Fitting a minibinder to a CENP-V/GFA domain

The site on this target, a CENP-V/GFA domain-containing protein from Alphaproteobacteria, poses a mixed chemical problem. Its strands offer hydrophobic side chains, while the surrounding loops mingle nonpolar patches with amides, charges and exposed backbone. A binder must cover the oily parts and also compensate the polar groups for the water it displaces. All structures and outcomes here are computed predictions, not laboratory measurements.

Target sequence: MPKFSGSCLCGKIKLRGNGNINVSPNCHCADCRRATGAVYATMLFITEDQVEIEGTPSTFHHKSDRGSDMEKCFCSNCGSQVFGRNSSRPGILSLRAGIIDQTELINPTVNVFLSSKVTSTPINNQLPAYDKMPN

Starting binder: GGFSDDEFFSAQLKALRILLKKSGNDMTEEEVRKWVEEKGLSADEVMAMIYYFMFDVDMTAEDFKEVNKKLEELRELAKKKAEQH

The 85-residue binder meets the target mainly through helix 3, helix 4 and the loop between them. Each trial makes substitutions in the best design so far and is compared with it.

What happens with Thr60→Val and Leu71→Phe? The predicted effect is strongly negative, and both are discarded. Thr60, in the loop, only grazes the target's Pro90 and Ile92, while Leu71 on helix 4 rests against the target's Asn22. The variant cannot be placed reliably on the target, so its contacts are unknown and neither substitution can be singled out.

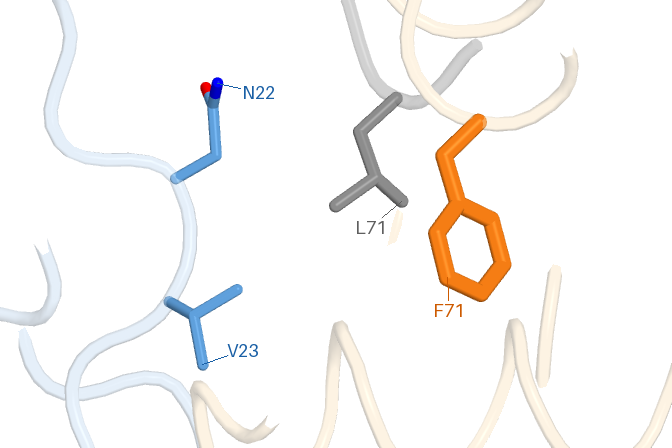
Leu71→Phe, with the variant laid onto the earlier design's pose, is shown near target Asn22 and Val23, with the old side chain gray, the new one orange and target residues blue. These views use one predicted model apiece and draw its polar contacts as dashes; only those that persist from model to model count as bonds in the text.

How does the binder respond to Leu41→Asn and Lys65→Gln? Predicted binding is about the same, and neither is kept. Loop position 41 has no lasting target contact either way. On helix 4, glutamine gives up lysine's salt bridge to the target's Asp49 but adds a hydrogen bond to the target's Thr47, perhaps a fair exchange.

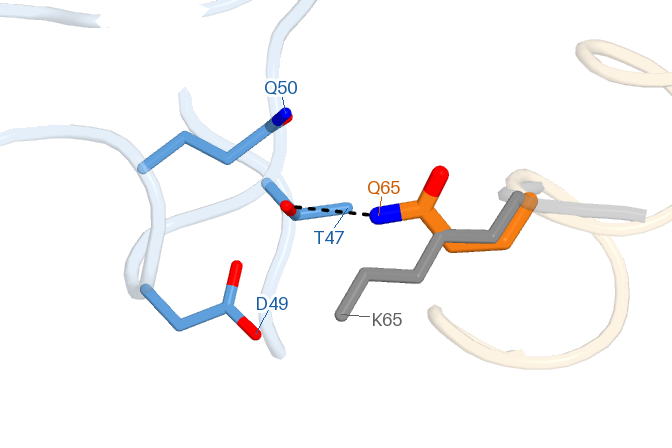
Lys65→Gln is shown with target Thr47, Asp49 and Gln50.

What about Leu41→Gln with Ala61→Ser? This variant is predicted to bind more weakly and is set aside. Position 41 again makes no regular contact. On helix 4, serine preserves alanine's backbone hydrogen bond to the target's Pro90 and its contact with the target's Gly91, so the contacts at these positions do not explain the loss.

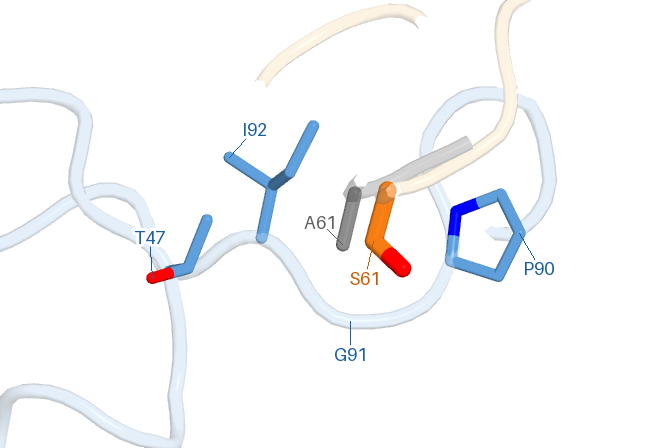
Ala61→Ser is shown with target Thr47, Pro90, Gly91 and Ile92.

What does Glu72→Asp do on helix 4? The binder is predicted to bind more tightly, and this becomes the best design so far. Both acids hydrogen-bond to the target's Asn20 and Asn22, although aspartate sheds some packing against the former. Being one carbon shorter, it may make those bonds with less flexibility to give up.

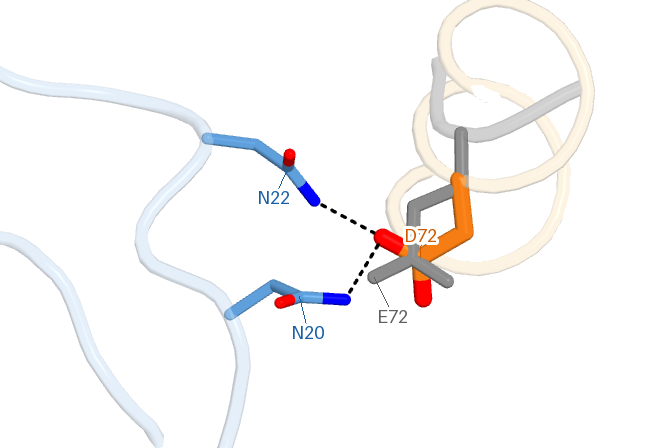
Glu72→Asp is shown with target Asn20 and Asn22.

How do Ala48→Gly and Asp58→Leu fare together? The predicted effect is negative, so the pair is dropped. On helix 3, glycine loses alanine's contact with the target's Pro128 and makes a backbone hydrogen bond to the target's Tyr130. In the loop, leucine touches the target's Ser88 as aspartate did, but without a charge. Either change could be responsible.

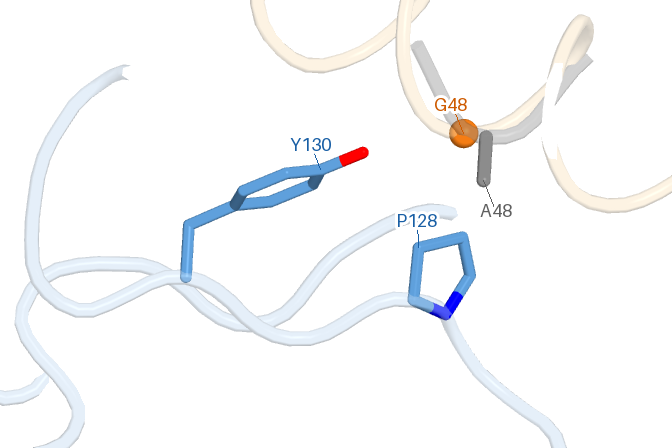
Ala48→Gly is shown with target Pro128 and Tyr130.

Do Trp35→Phe and Asp56→Glu make a difference? There is little predicted change, and neither is adopted. Trp35 on helix 2 has only a glancing contact with the target's Asn135, which phenylalanine lacks. At the end of helix 3, glutamate retains aspartate's salt bridge and backbone hydrogen bond to the target's Arg66, whose flexible side chain can plausibly accommodate either acid.

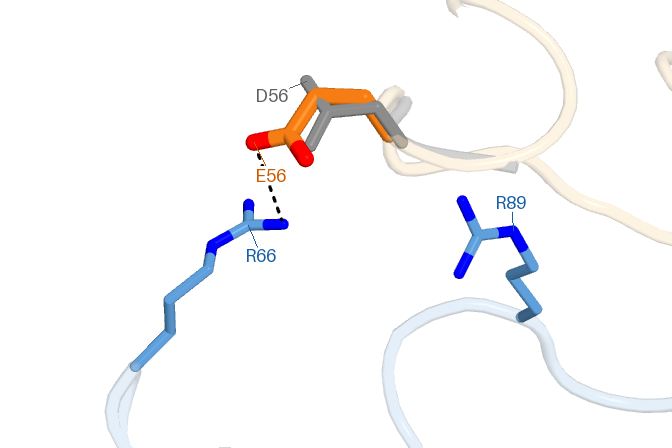
Asp56→Glu is shown with target Arg66 and Arg89.

What comes of Asp58→Tyr alone? Weaker binding is predicted, and aspartate stays. Tyrosine keeps the contact with the target's Ser88 and also reaches the target's Pro90. That extra surface apparently cannot make up for replacing a small, charged loop residue near the target's positive Arg66.

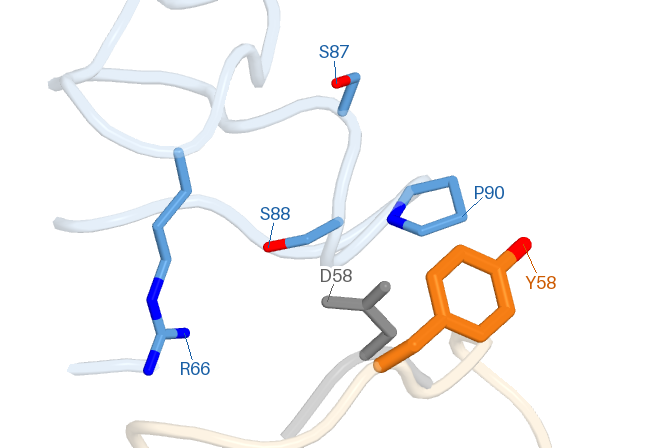
Asp58→Tyr is shown with target Arg66, Ser87, Ser88 and Pro90.

And Ala61→Val? The predicted effect is neutral, so alanine remains. The branched side chain leans on the target's Thr47, while the backbone bond to the target's Pro90 and the contact with its Gly91 disappear. Nearby, the binder's Asp58 gains a salt bridge to the target's Arg66. These gains and losses may cancel.

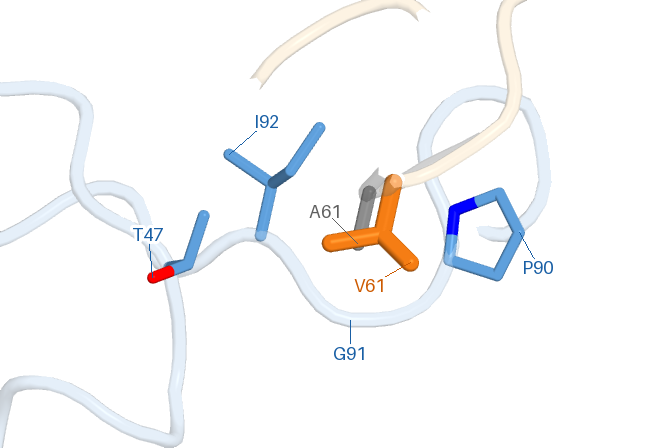
Ala61→Val is shown with target Thr47, Pro90, Gly91 and Ile92.

What follows from Phe53→Tyr and Asp58→Ile? The pair is predicted to bind more weakly and is left behind. Either ring at position 53 on helix 3 lies against the target's Met133, and isoleucine still meets the target's Ser88. The contacts reveal no cause, although the result fits the earlier setbacks on removing the acid at position 58.

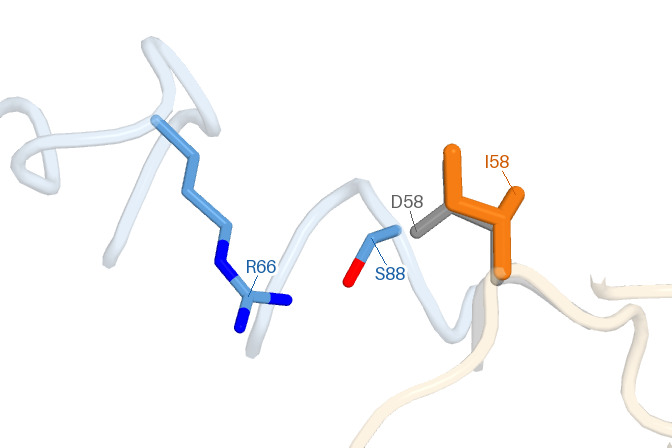
Asp58→Ile is shown with target Arg66 and Ser88.

How does Ala48→Gly fare alongside Arg75→Lys? Tighter binding is predicted, and both enter the best design so far. Glycine only brushes the target's Pro128, where alanine packed. On helix 4, lysine keeps arginine's hydrogen bond to the target's Asn22 but loses contact with its Asn20. The binder's Met49 and Asn68 gain backbone hydrogen bonds to the target's Tyr130 and Asn22, respectively. Smaller side chains may let both helices settle, though the credit cannot be divided.

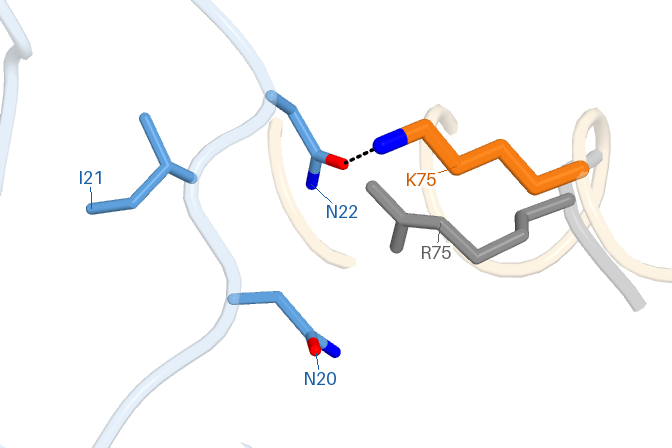
Arg75→Lys is shown with target Asn20, Ile21 and Asn22.

What is the effect of Asp56→Asn with Asp72→Asn? The variant is predicted to bind far more weakly, and both aspartates stay. Asn56 loses the salt bridge to the target's Arg66, while Asn72 still hydrogen-bonds to the target's Asn20 and Asn22. The binder's Ala61 also loses its backbone bond to the target's Pro90. Neutral amides generally form weaker polar interactions than carboxylates, which could matter at either position.

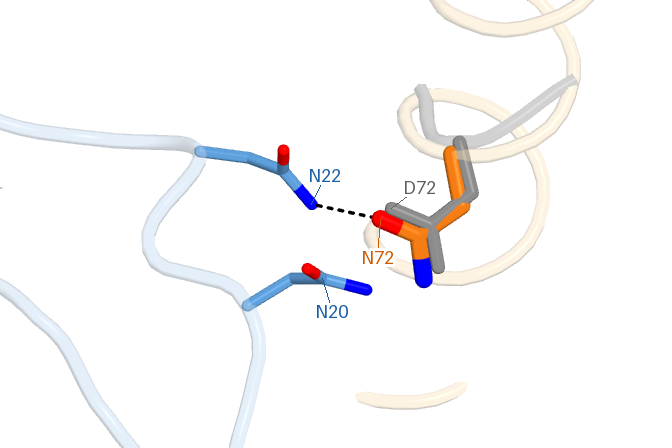
Asp72→Asn is shown with target Asn20 and Asn22.

What does Phe64→Leu bring to helix 4? The predicted effect is negative, so phenylalanine is retained. Its ring sits against the target's Phe45, Thr47 and Ile92. Leucine reaches these and the target's Ile46 too, but a broad, flat ring probably fills this largely hydrophobic patch better.

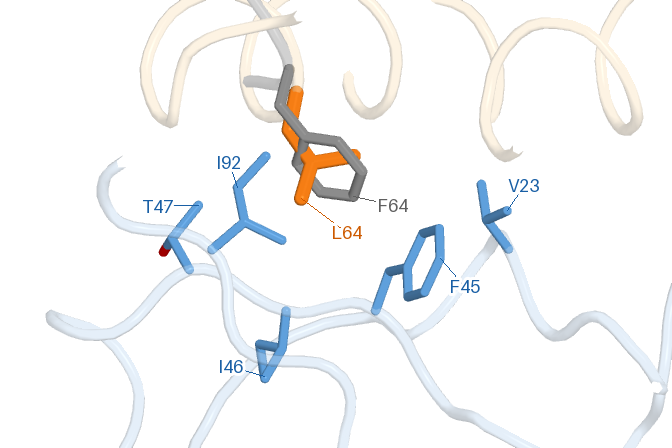
Phe64→Leu is shown with target Val23, Phe45, Ile46, Thr47 and Ile92.

What about Phe55→Val on helix 3? This variant is predicted to bind more tightly and becomes the best design so far. Valine stays against the target's Pro25 and Phe45 but no longer reaches its Val112 or Phe113. The backbone bond from position 55 to the target's Arg89 gives way to bonds from the binder's Met54 and Val57, and the binder's Met59 meets the target's Ile92. Removing the ring may let this stretch sit closer.

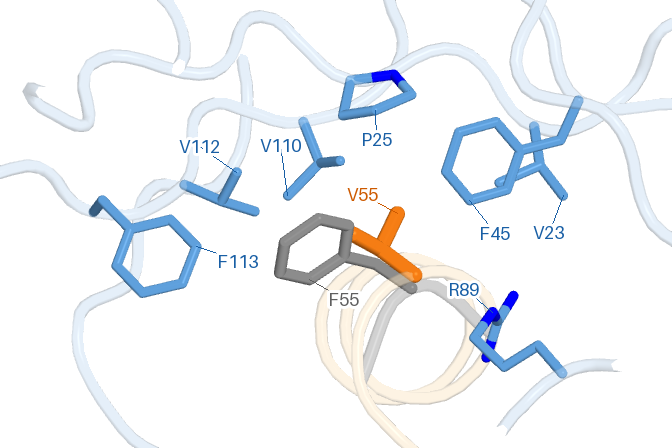
Phe55→Val is shown with target Pro25, Phe45, Arg89, Val112 and Phe113 among its neighbors.

How do Tyr51→Ile and His85→Gln turn out? Predicted binding weakens, and neither is carried forward. On helix 3, isoleucine keeps tyrosine's contact with the target's Val110 but trades the target's Thr109 for its Val23. Position 85, at the chain's end, makes no persistent contact. That casts suspicion on position 51, where a purely nonpolar side chain may be a poor match.

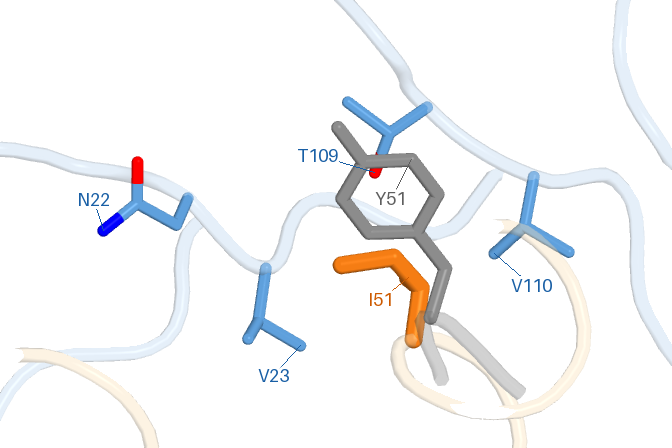
Tyr51→Ile is shown with target Asn22, Val23, Thr109 and Val110.

What happens with Met49→Arg and Tyr51→Gln? The predicted effect is positive, and both join the best design so far. On helix 3, arginine preserves methionine's contacts with the target's Tyr130 and Pro134, adding packing against its Met133 and a hydrogen bond to the Pro134 backbone. Glutamine, like tyrosine, touches the target's Thr109 and Val110, but also hydrogen-bonds to that threonine and the target's Asn22 backbone. Each pairs a carbon stem with a polar tip, so either or both may help.

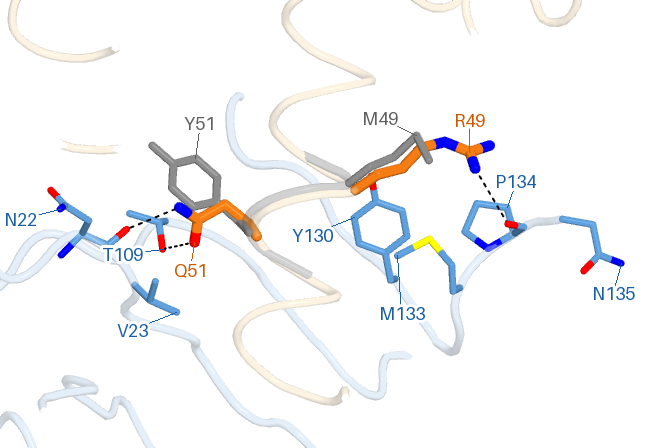
Tyr51→Gln and Met49→Arg are shown with target Asn22, Thr109, Tyr130, Met133 and Pro134 among their neighbors.

Do Asp44→Lys and Glu62→Lys matter? Predicted binding is essentially unchanged, and neither is kept. Both acids, on helices 3 and 4 respectively, lack regular target contacts, as does Lys62. Lys44 reaches the backbone of the target's Gln126, but a hydrogen bond at the rim competes with water and may be worth little.

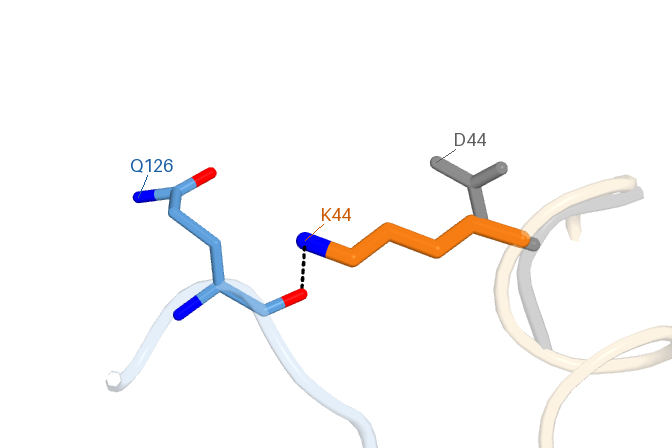
Asp44→Lys is shown with target Gln126.

What does Asp56→Val do by itself? The binder is predicted to bind about as well as before, and aspartate stays. Valine loses both the salt bridge and the backbone bond to the target's Arg66, merely skimming it and the target's Arg89 and Phe113. This bridge therefore looks dispensable here, hinting that the earlier large loss involved Asn72 or something particular to Asn56.

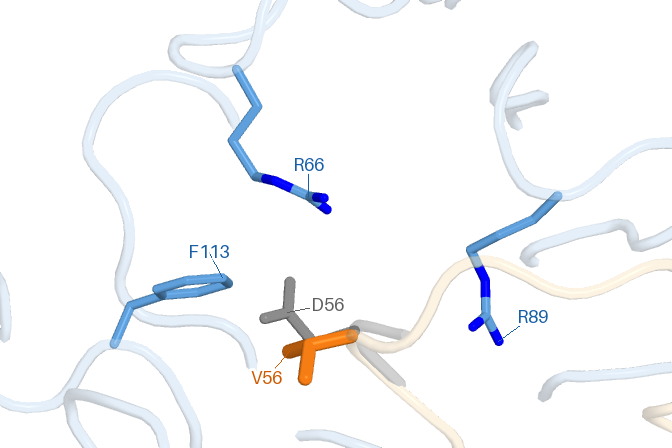
Asp56→Val is shown with target Arg66, Arg89 and Phe113.

How does the design take Phe53→Asp with Asp58→Tyr? Much weaker binding is predicted, and both are rejected. Asp53 loses the ring's contact with the target's Met133, which the binder's Arg49 also leaves. Tyr58 touches the target's Ser88 but cannot form the salt bridge that Asp58 makes to its Arg66 in this design. Since Asp58→Tyr alone was unfavorable earlier, losing the nonpolar contact at position 53 plausibly compounds the harm.

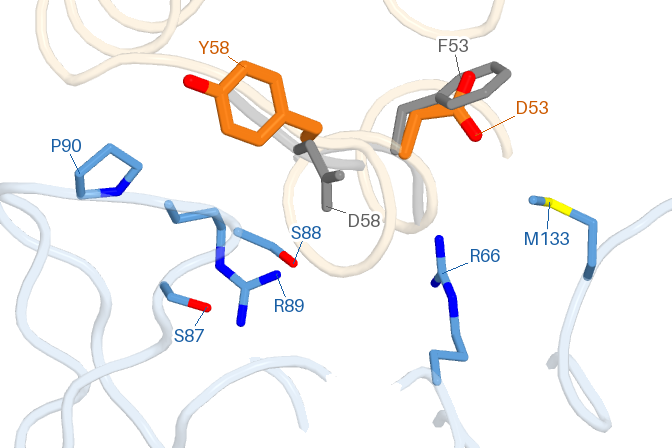
Asp58→Tyr and Phe53→Asp are shown with target Arg66, Ser88, Pro90 and Met133 among their neighbors.

What results from Asp6→Arg with Asp56→Val? The predicted effect is negligible, so neither is adopted. Position 6 on helix 1 has no lasting target contact with either charge. Val56 again lacks the salt bridge to the target's Arg66, though here it keeps the backbone bond, supporting the view that this acid is optional.

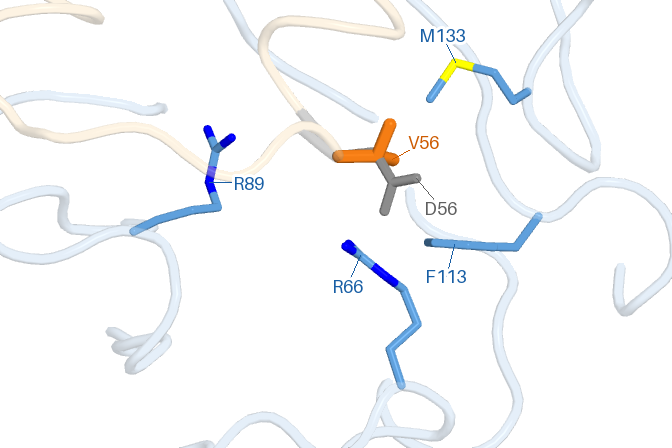
Asp56→Val is shown with target Arg66, Arg89, Phe113 and Met133.

The best design overall carries Ala48→Gly, Met49→Arg, Tyr51→Gln, Phe55→Val, Glu72→Asp and Arg75→Lys. It is predicted to bind far more tightly than the starting binder, with a confidently modelled interface.

Final binder: GGFSDDEFFSAQLKALRILLKKSGNDMTEEEVRKWVEEKGLSADEVMGRIQYFMVDVDMTAEDFKEVNKKLDELKELAKKKAEQH

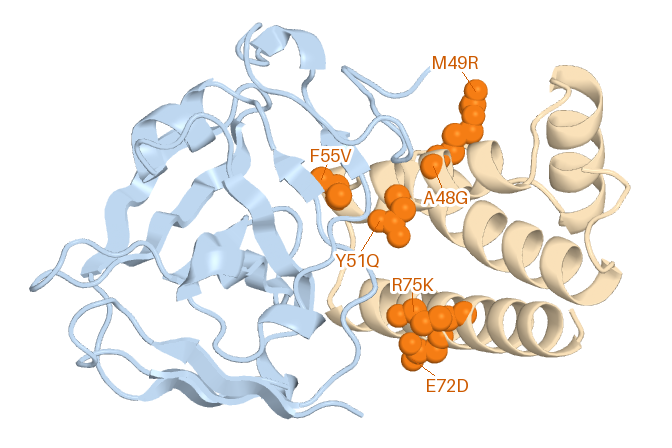
The whole final complex is shown with the target pale blue, the binder pale orange and the side chains that differ from the start as orange spheres.

For this target, the predictions favor hydrophobic side chains of carefully matched size. An aromatic ring suits binder position 64, over the target's Phe45 and Ile92, whereas the smaller valine suits position 55, by the target's Pro25. The binder's Tyr52 and Phe53 cover the target's Met133, although position 52 is never varied and position 53 never alone.

Around these, the predictions favor polar groups with the right reach: aspartate at binder position 72 for the target's Asn20 and Asn22, and aspartate at 58 near its Ser88 and Arg66. Arg49 with Gln51, and Gly48 with Lys75, are favored as pairs in the binder. Backbone hydrogen bonds to the target's Ser88, Arg89 and Pro90 also support the modelled interface.

The predictions argue against bulky, uncharged residues at binder position 58, leucine at 64, and neutralizing 56 and 72 together with asparagine. Isoleucine at 51, aspartate at 53 and phenylalanine at 71 are suspect, though each is seen only with another substitution. Added contacts alone do not assure a predicted gain, and charge reversals outside the main interface show no predicted benefit.